Biochemist: The target is a sigma-70 family RNA polymerase sigma factor from Actinomycetota.

Target sequence: MDLLTSTALKARDGDRVALEGLMRLVQGDVWRLCKYMVDAQSADDLAQDALIKMIGSLHRVTAEHNVRAWTLGIARHTCLDEIRRRQRRRRLQKDYEGTRPLIAEATDTSIDLRELISSIDIDRRDAFVLTQLVGLSYEEVAAICECPIGTVRSRVARARLDIQTLMTTSNEAGTFPPPQATEKYGN

Starting binder: MFEEIEKKFDEYSEKYKDNPDKAHIAFLLYLGNYQYDNDPLSDEEYEELRELSAALTKLVEEMIEKKKK

Folding the sequences together gives this model.
């Protein structure tokens, strides 16, 4: 039994030191997911919301749970709800002045990974952020996203091609080979 | 151990030393091409590349925080 699972079971059973330890073990990953899925400005509040939901659900934890995947699944839903709320708000209200990114005002070649990621389709972004930036295993992400592990791998590959395509419109085109066809992974 | 990959990390870190986000993006794309060129990887190799990618993210976050000071 790994440290995270044993800590969660103790926290479920009322051990306050274990609860604080559990939060410390997961809060960095939760915050990172929120930052890259949504933005850095909202990450603290979204992570807090996700951790509160995790604590409220601790009574459901068993020794057979993958607690890391379970926790980050809660955080993922929190992020997706926020993304959907913003998309609905944008449809009802066009406010170009309140959404101008500060980095976009720079005339230099500054590139922000969060901005690149925000242009990726949500299913591909989801798999990419969880595996490549947060560091969940492909099996853990397959469980969170309720899809086959091969689908997770193909979504990650397609997200990389999306990023690479965005980069080929800049002076960075000579850094990597041109994008590969996605059908090798998506079939 | 992936000695070739570690050398590329050092290369991108030096090439983009004034822009950690560019170094991060370049390395993530390099890992993607490595995986594509060497497919099929073992399950262990997929996980090792993933772990390297996640560790880089933490390093870049630390670099950005230091730059603000």
């Amino acid at each position: 039994m790994d440290l995270l699972t044993s800590t969660a079971l103790k926290a479920r059973d009322g051990d306050r030191v274990a609860l604080e330890g559990l939060m410390r073990l997961v809060q960095g990953d939760v915050w990172r997911l929120c930052k890259y899925m949504v933005d850095a400005q909202s990450a603290d509040d979204l992570a807090q919301d996700a951790l509160i939901k995790m604590i409220g659900s601790l009574h459901r934890v068993t020794a057979e749970h993958n607690v890391r995947a379970w926790t980050l699944g809660i955080a993922r839903h929190t992020c997706l709800d926020e993304i959907r709320r913003r998309q609905r708000r944008r449809r009802l209200q066009k406010d170009y002045e309140g959404t101008r990114p500060l980095i976009a005002e720079a005339t230099d070649t500054s590139i922000d990974l969060r901005e690149l990621i925000s242009s990726i389709d949500i299913d591909r972004r989801d798999a990419f952020v969880l595996t490549q930036l947060v560091g969940l295993s492909y099996e853990e992400v397959a469980a969170i996203c309720e899809c086959p592990i091969g689908t997770v791998r193909s979504r990650v590959a397609r997200a990389r091609l999306d990023i690479q395509t965005l980069m080929t419109t800049s002076n960075e085109a000579g850094t990597f080979p041109p994008p590969q066809a996605t059908e090798k992974y998506g079939n | 151990m992936f000695e070739e990959i570690e050398k590329k990390f050092d290369e991108y870190s030096e090439k983009y030393k004034d822009n950690p986000d560019k170094a991060h993006i370049a390395f993530l794309l390099y890992l993607g091409n490595y995986q594509y060129d060497n497919d099929p990887l073992s399950d262990e190799e997929y996980e090792e590349l993933r772990e390297l990618s996640a560790a880089l993210t933490k390093l870049v976050e630390e670099m950005i925080e230091k730059k603000k000071k």

Structural biologist: All structures and binding outcomes here are predictions from modelled complexes, not measurements.

Biochemist: The first trial is K22M, in the binder's second helix. Lys22 touches the target's Thr109, hydrogen-bonds to its backbone and forms a salt bridge with Glu172. Where does the variant land relative to the starting sequence?

Structural biologist: On par, by prediction, so the start remains the parent sequence. Met22 lies against the target's Met167 and Phe176, and this greasy contact may offset the lost polar ones.

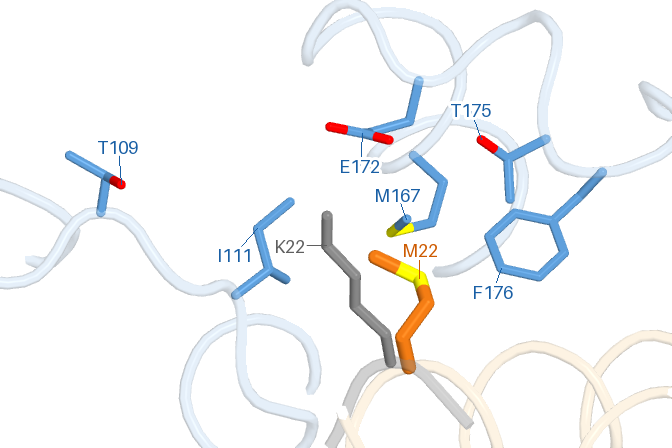
K22M near the target's Thr109, Met167, Glu172 and Phe176, with the old side chain gray, the new one orange and target residues blue. Only one of the repeated predictions is pictured each time, with dashes for its possible hydrogen bonds; the description keeps to bonds found in a majority of the models.

Biochemist: Next come K22E, L28K and R50E together. Binder Leu28 nestles against the target's Leu113, Phe128 and Leu133. Binder Arg50, in the third helix, lies along target Thr131 and Gly135 through Tyr138, making backbone hydrogen bonds. Would these replacements make binding worse or better?

Structural biologist: Much worse, the prediction says, with no reliable pose. Burying a lysine in a hydrophobic patch is plausibly costly, and glutamate cannot donate arginine's hydrogen bonds, but the blame can't be apportioned.

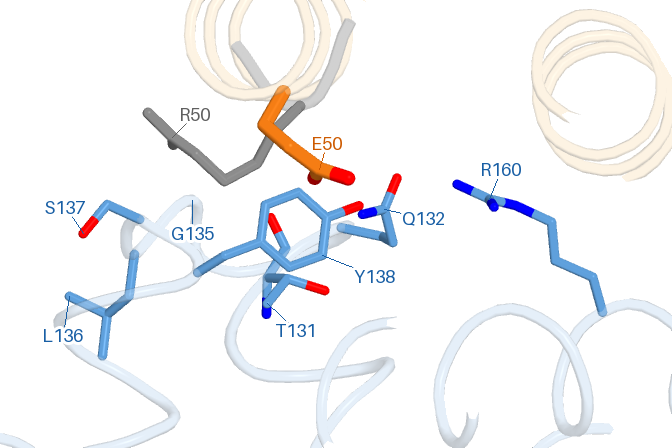
R50E, with the variant laid onto the parent's pose, near the target's Thr131 and Gly135 through Tyr138.

Biochemist: Binder Glu61, in the third helix, rests on the target's Arg32 in a salt bridge. Does E61K undermine what the parent sequence does well?

Structural biologist: Yes, severely, in the prediction. No dependable placement emerges. Lysine probably turns an attraction to that arginine into repulsion.

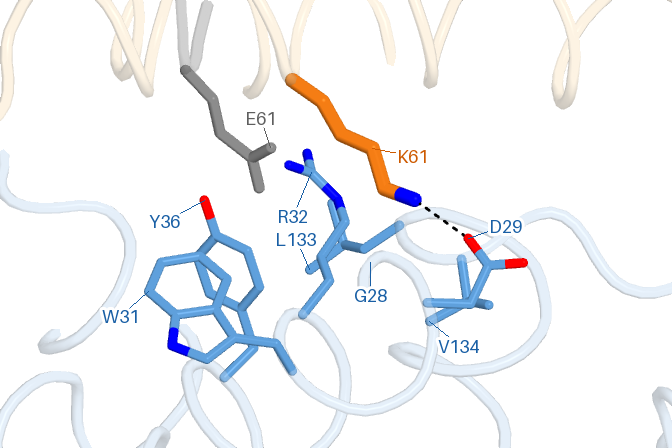
E61K near the target's Asp29, Trp31 and Arg32.

Biochemist: Take Y16H, L29H and E61L. Binder Tyr16, in the first helix, grazes the target's Thr175. Binder Leu29 sits against target Ile163, Gln164 and Phe176, and Glu61 has its salt bridge. Is this a better or a worse binder?

Structural biologist: A worse one, as modelled, and its position is uncertain. Leucine cannot pair with the target's Arg32, and histidine is rather polar for Leu29's surroundings. Either could contribute.

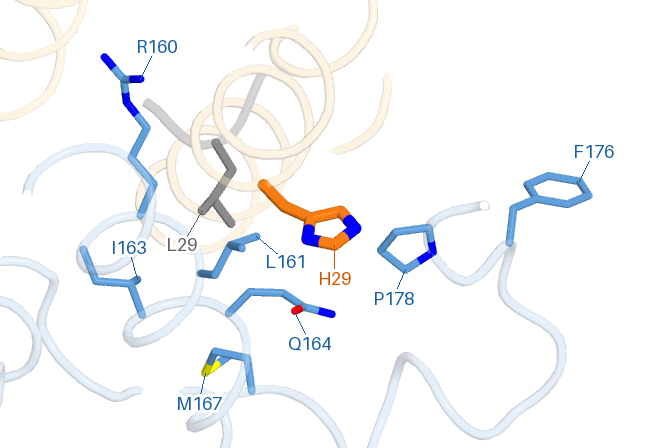
L29H near the target's Ile163, Gln164 and Phe176.

Biochemist: Now K22R, Y36E and R50L. Binder Tyr36 leans on the target's Gln180, Lys184 and Tyr185, while Lys22 and Arg50 start with their original contacts. Where does this variant land?

Structural biologist: Below the parent sequence in predicted binding, without a trustworthy pose. Losing the aromatic surface at 36 or the hydrogen bond donors at 50 could explain it, though neither is tested alone.

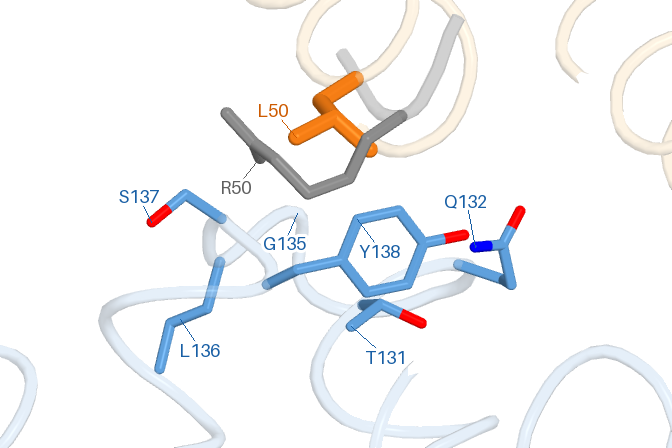
R50L near the target's Thr131 and Gly135 through Tyr138.

Biochemist: Binder Glu47, in the third helix, touches the target's Ser137 and hydrogen-bonds to the backbone of Tyr138. Would E47Q weaken or strengthen binding?

Structural biologist: It is predicted to weaken it, and the pose becomes uncertain. Glutamine is nearly the same size, so I suspect the charge matters: a carboxylate is a stronger acceptor for a backbone NH.

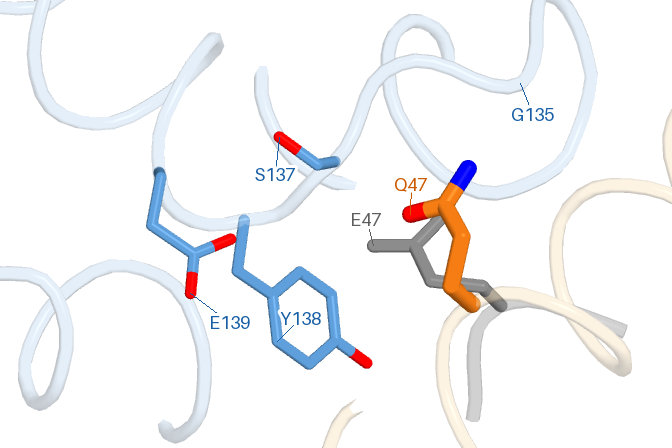
E47Q near the target's Ser137, Tyr138 and Glu139.

Biochemist: The next trial combines K22E, E47D and S53E. Lys22 and Glu47 have the partners we've discussed, and binder Ser53 touches the target's Gln132 and hydrogen-bonds to its backbone. Does this set undermine the parent sequence?

Structural biologist: Yes, the predicted loss is large, with no convincing arrangement. Aspartate may be too short at 47, glutamate too bulky at 53, or Glu22 repelled by the target's Glu172. These possibilities remain unseparated.

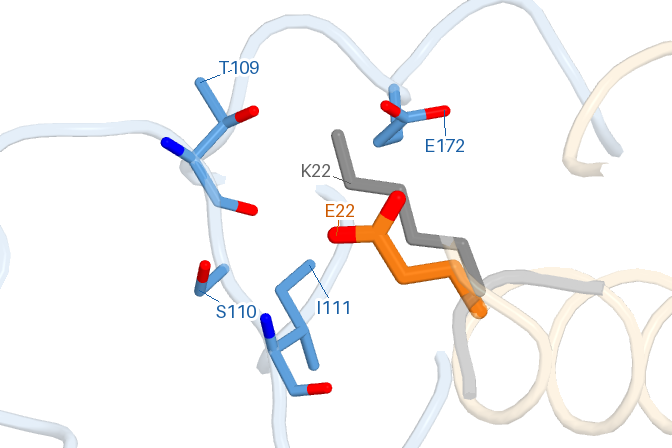
K22E, with the variant laid onto the parent's pose, near the target's Thr109 and Glu172.

Biochemist: Consider D21Y, S53A and K58R. Binder Asp21 is near the target's like-charged Asp112, Ser53 meets target Gln132, and binder Lys58 lies against target Arg32, another like charge. Better binder or worse?

Structural biologist: A better one by prediction, and it becomes the parent sequence. Tyr21 removes an acid pairing and just brushes the target's Ile111. Ala53 still touches Gln132, without the hydrogen bond. Arg58 forms a salt bridge with target Asp29 and a hydrogen bond to Val134's backbone, despite nearby Arg32 and Arg68. Less repulsion and new polar contacts may both help, but no single replacement earns the credit.

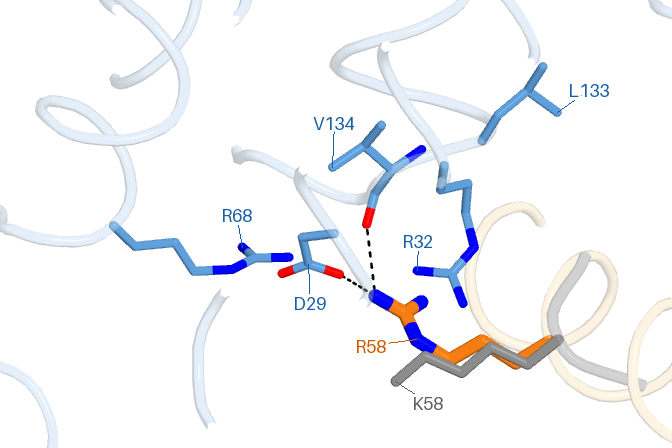
K58R near the target's Asp29, Arg32, Arg68 and Val134.

Biochemist: What about L29F alone, at the binder leucine that meets the target's Ile163, Gln164 and Phe176? Where does it land?

Structural biologist: Far below the parent sequence, computationally, with no settled pose. Phenylalanine is hydrophobic too, so the site seems to care about shape, perhaps accepting a branched chain more readily than a flat ring.

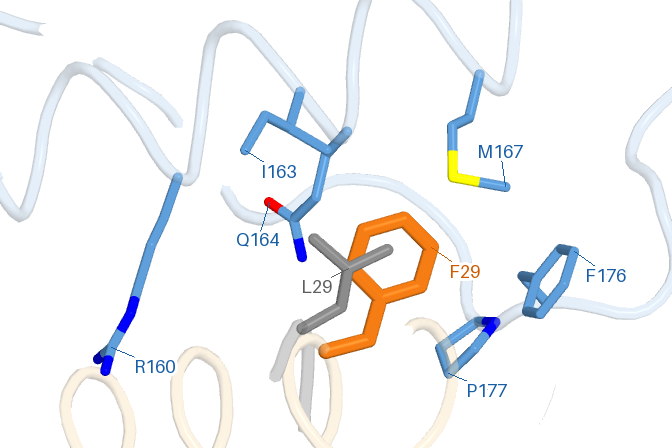
L29F near the target's Ile163, Gln164, Met167 and Phe176.

Biochemist: Binder Tyr46, in the third helix, lies against the target's Tyr138 and Arg153. Would Y46V make binding worse or better?

Structural biologist: Much worse, we'd expect, and the model cannot place it reliably. Valine likely falls short of both partners, offers no ring for the arginine to lie on, and suits helices poorly.

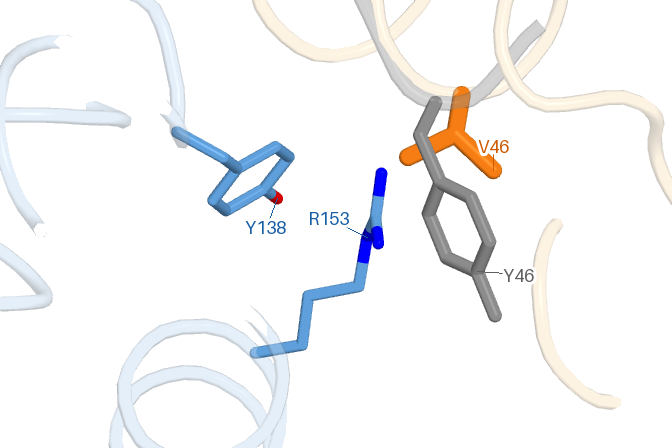
Y46V near the target's Tyr138 and Arg153.

Biochemist: Now A26I, D43H and A53L. Binder Ala26 skims the target's Phe176, Asp43 forms a salt bridge with target Arg153, and Ala53 touches target Gln132. Do they undermine the parent sequence?

Structural biologist: Yes, heavily, according to the prediction, which yields no credible pose. Two small residues grow and an acid disappears, so crowding, the lost charge pair or both may be responsible.

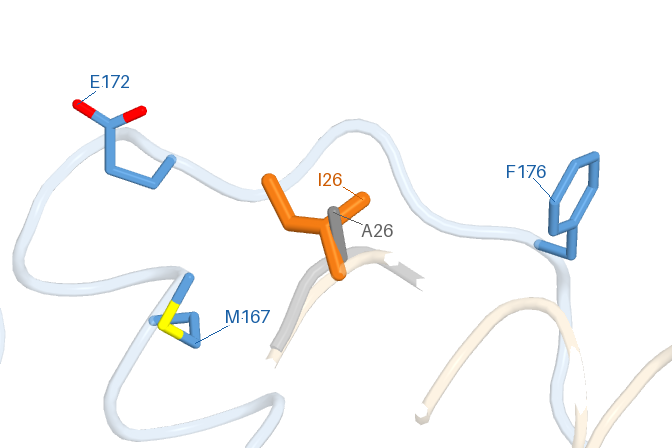
A26I near the target's Met167, Glu172 and Phe176.

Biochemist: In the current parent sequence, binder Gln35, in the second helix, only grazes the target's Tyr138. Does Q35E give a better or a worse binder?

Structural biologist: A better predicted binder, and it is carried forward. Glu35 forms a salt bridge with the target's Arg160, which also gains a hydrogen bond to the backbone of binder Leu28. The acid may hold that arginine where it can make both.

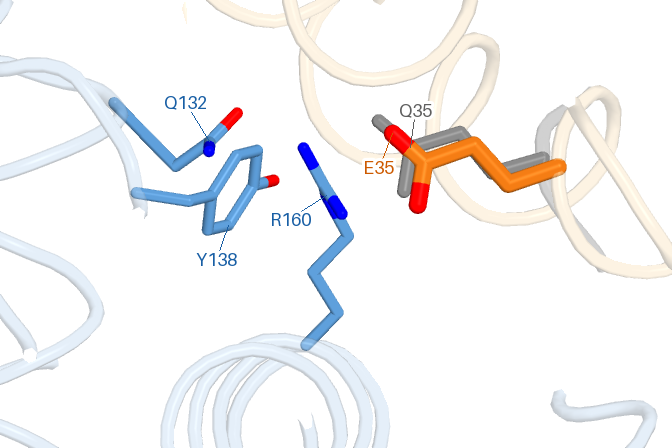
Q35E near the target's Gln132, Tyr138 and Arg160.

Biochemist: Next are N19D, N33E and R58K. Binder Asn19, in a loop, hydrogen-bonds to the backbone of target Thr109. Asn33 hydrogen-bonds to target Gln164 and touches Gln180. Arg58 pairs with target Asp29 and bonds to the backbones of Leu133 and Val134. Where does this land?

Structural biologist: About level in the prediction, so the parent sequence stays. Asp19 hydrogen-bonds to the target's Ser110, Glu33 rests on Pro177, and Lys58 hardly reaches Arg32. Either Arg58's network matters less than it appears to, or the other replacements compensate.

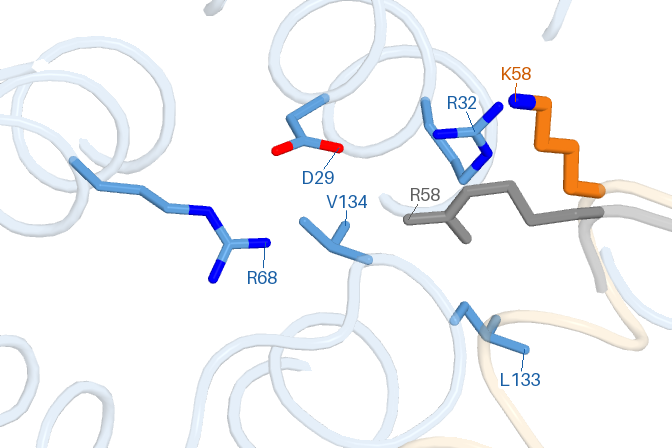
R58K near the target's Asp29, Arg32, Leu133 and Val134.

Biochemist: Back to binder Glu61 and its salt bridge with the target's Arg32. Would E61Q hurt or help?

Structural biologist: It is expected to hurt. Gln61 instead touches and hydrogen-bonds to the target's Lys35. Binder Arg58 also loses its bridge to target Asp29, and binder His24 its contact with Leu113. Every variant lacking the acid at 61 fares worse, suggesting that this charge anchors the helix.

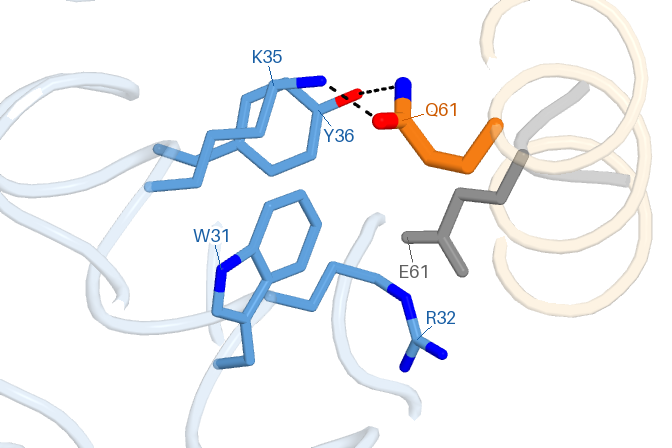
E61Q near the target's Arg32 and Lys35.

Biochemist: Binder Gly32, in the second helix, makes only glancing contact with the target's Arg160. Does G32A undermine the parent sequence?

Structural biologist: Yes, the computed drop is large. Ala32 presses on Arg160, and that arginine's hydrogen bond to the backbone of binder Leu28 disappears. Alanine usually stabilizes helices, but here even a methyl group seems to get in the arginine's way.

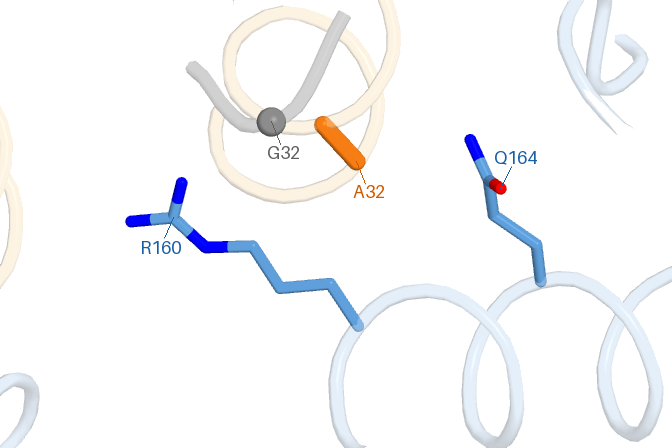
G32A near the target's Arg160 and Gln164.

Biochemist: Binder Ala23, also in the second helix, has no consistent contact with the target. Does A23F make a better or a worse binder?

Structural biologist: A much better one, as predicted, and it becomes the parent sequence. Phe23 has no consistent target contact either, yet binder Tyr12 now meets the target's Pro177, and binder Asn33 hydrogen-bonds to the backbone of Pro178. The ring might adjust the binder's own packing, but the contacts don't directly explain the gain.

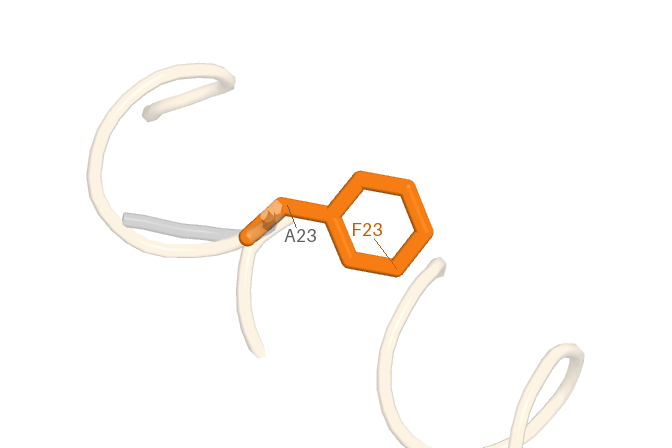
A23F, with no target residue close enough to be drawn.

Biochemist: In this parent sequence, the binder's loop residue Asn19 has no lasting target contact. Where does N19D alone land?

Structural biologist: On par in the modelling, so it isn't kept. Asp19 merely brushes the target's Ser110, probably too peripheral a contact to matter.

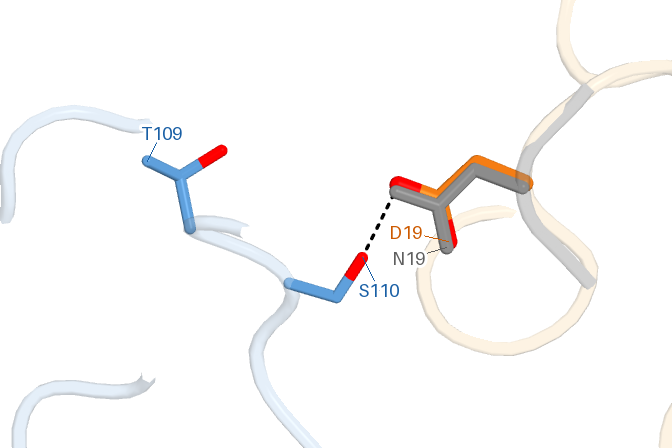
N19D near the target's Thr109 and Ser110.

Biochemist: Which design is best overall?

Structural biologist: The one carrying D21Y, A23F, Q35E, S53A and K58R. It is predicted to bind far better than the start, with a confidently modelled interface.

Its sequence: MFEEIEKKFDEYSEKYKDNPYKFHIAFLLYLGNYEYDNDPLSDEEYEELRELAAALTRLVEEMIEKKKK

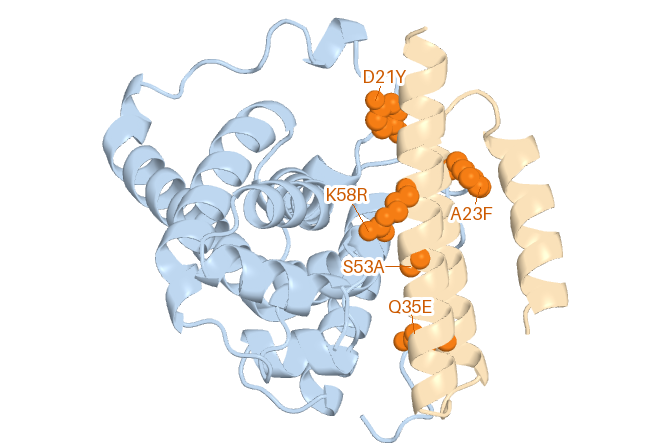
The whole final complex, with the target pale blue, the binder pale orange and side chains that differ from the start as orange spheres.

Biochemist: So what does this target want from a binder?

Structural biologist: Along the binder's second helix, the predictions favor hydrophobic side chains that fit closely: Ile25 against the target's Leu113, Leu116 and Phe176, and leucine at 29 against Ile163 and Gln164. They favor glycine at 32 and glutamate at 35 near target Arg160, although the Glu35 salt bridge is not evident in the final model. They also favor phenylalanine at 23, apparently acting indirectly.

Along the third helix, they favor an aromatic at 46 against the target's Tyr138 and Arg153, glutamate at 47 for the Tyr138 backbone, and glutamate at 61 for Arg32. Keeping binder Leu28, Tyr36, Asp43 and Arg50, and small residues at 26 and 53, also looks sensible, though that evidence comes from combined replacements. Binder position 19 appears tolerant, and 22 accepts methionine.

The predictions argue against removing the charge at binder positions 47 or 61, shrinking Tyr46, or adding bulk at 29 or 32.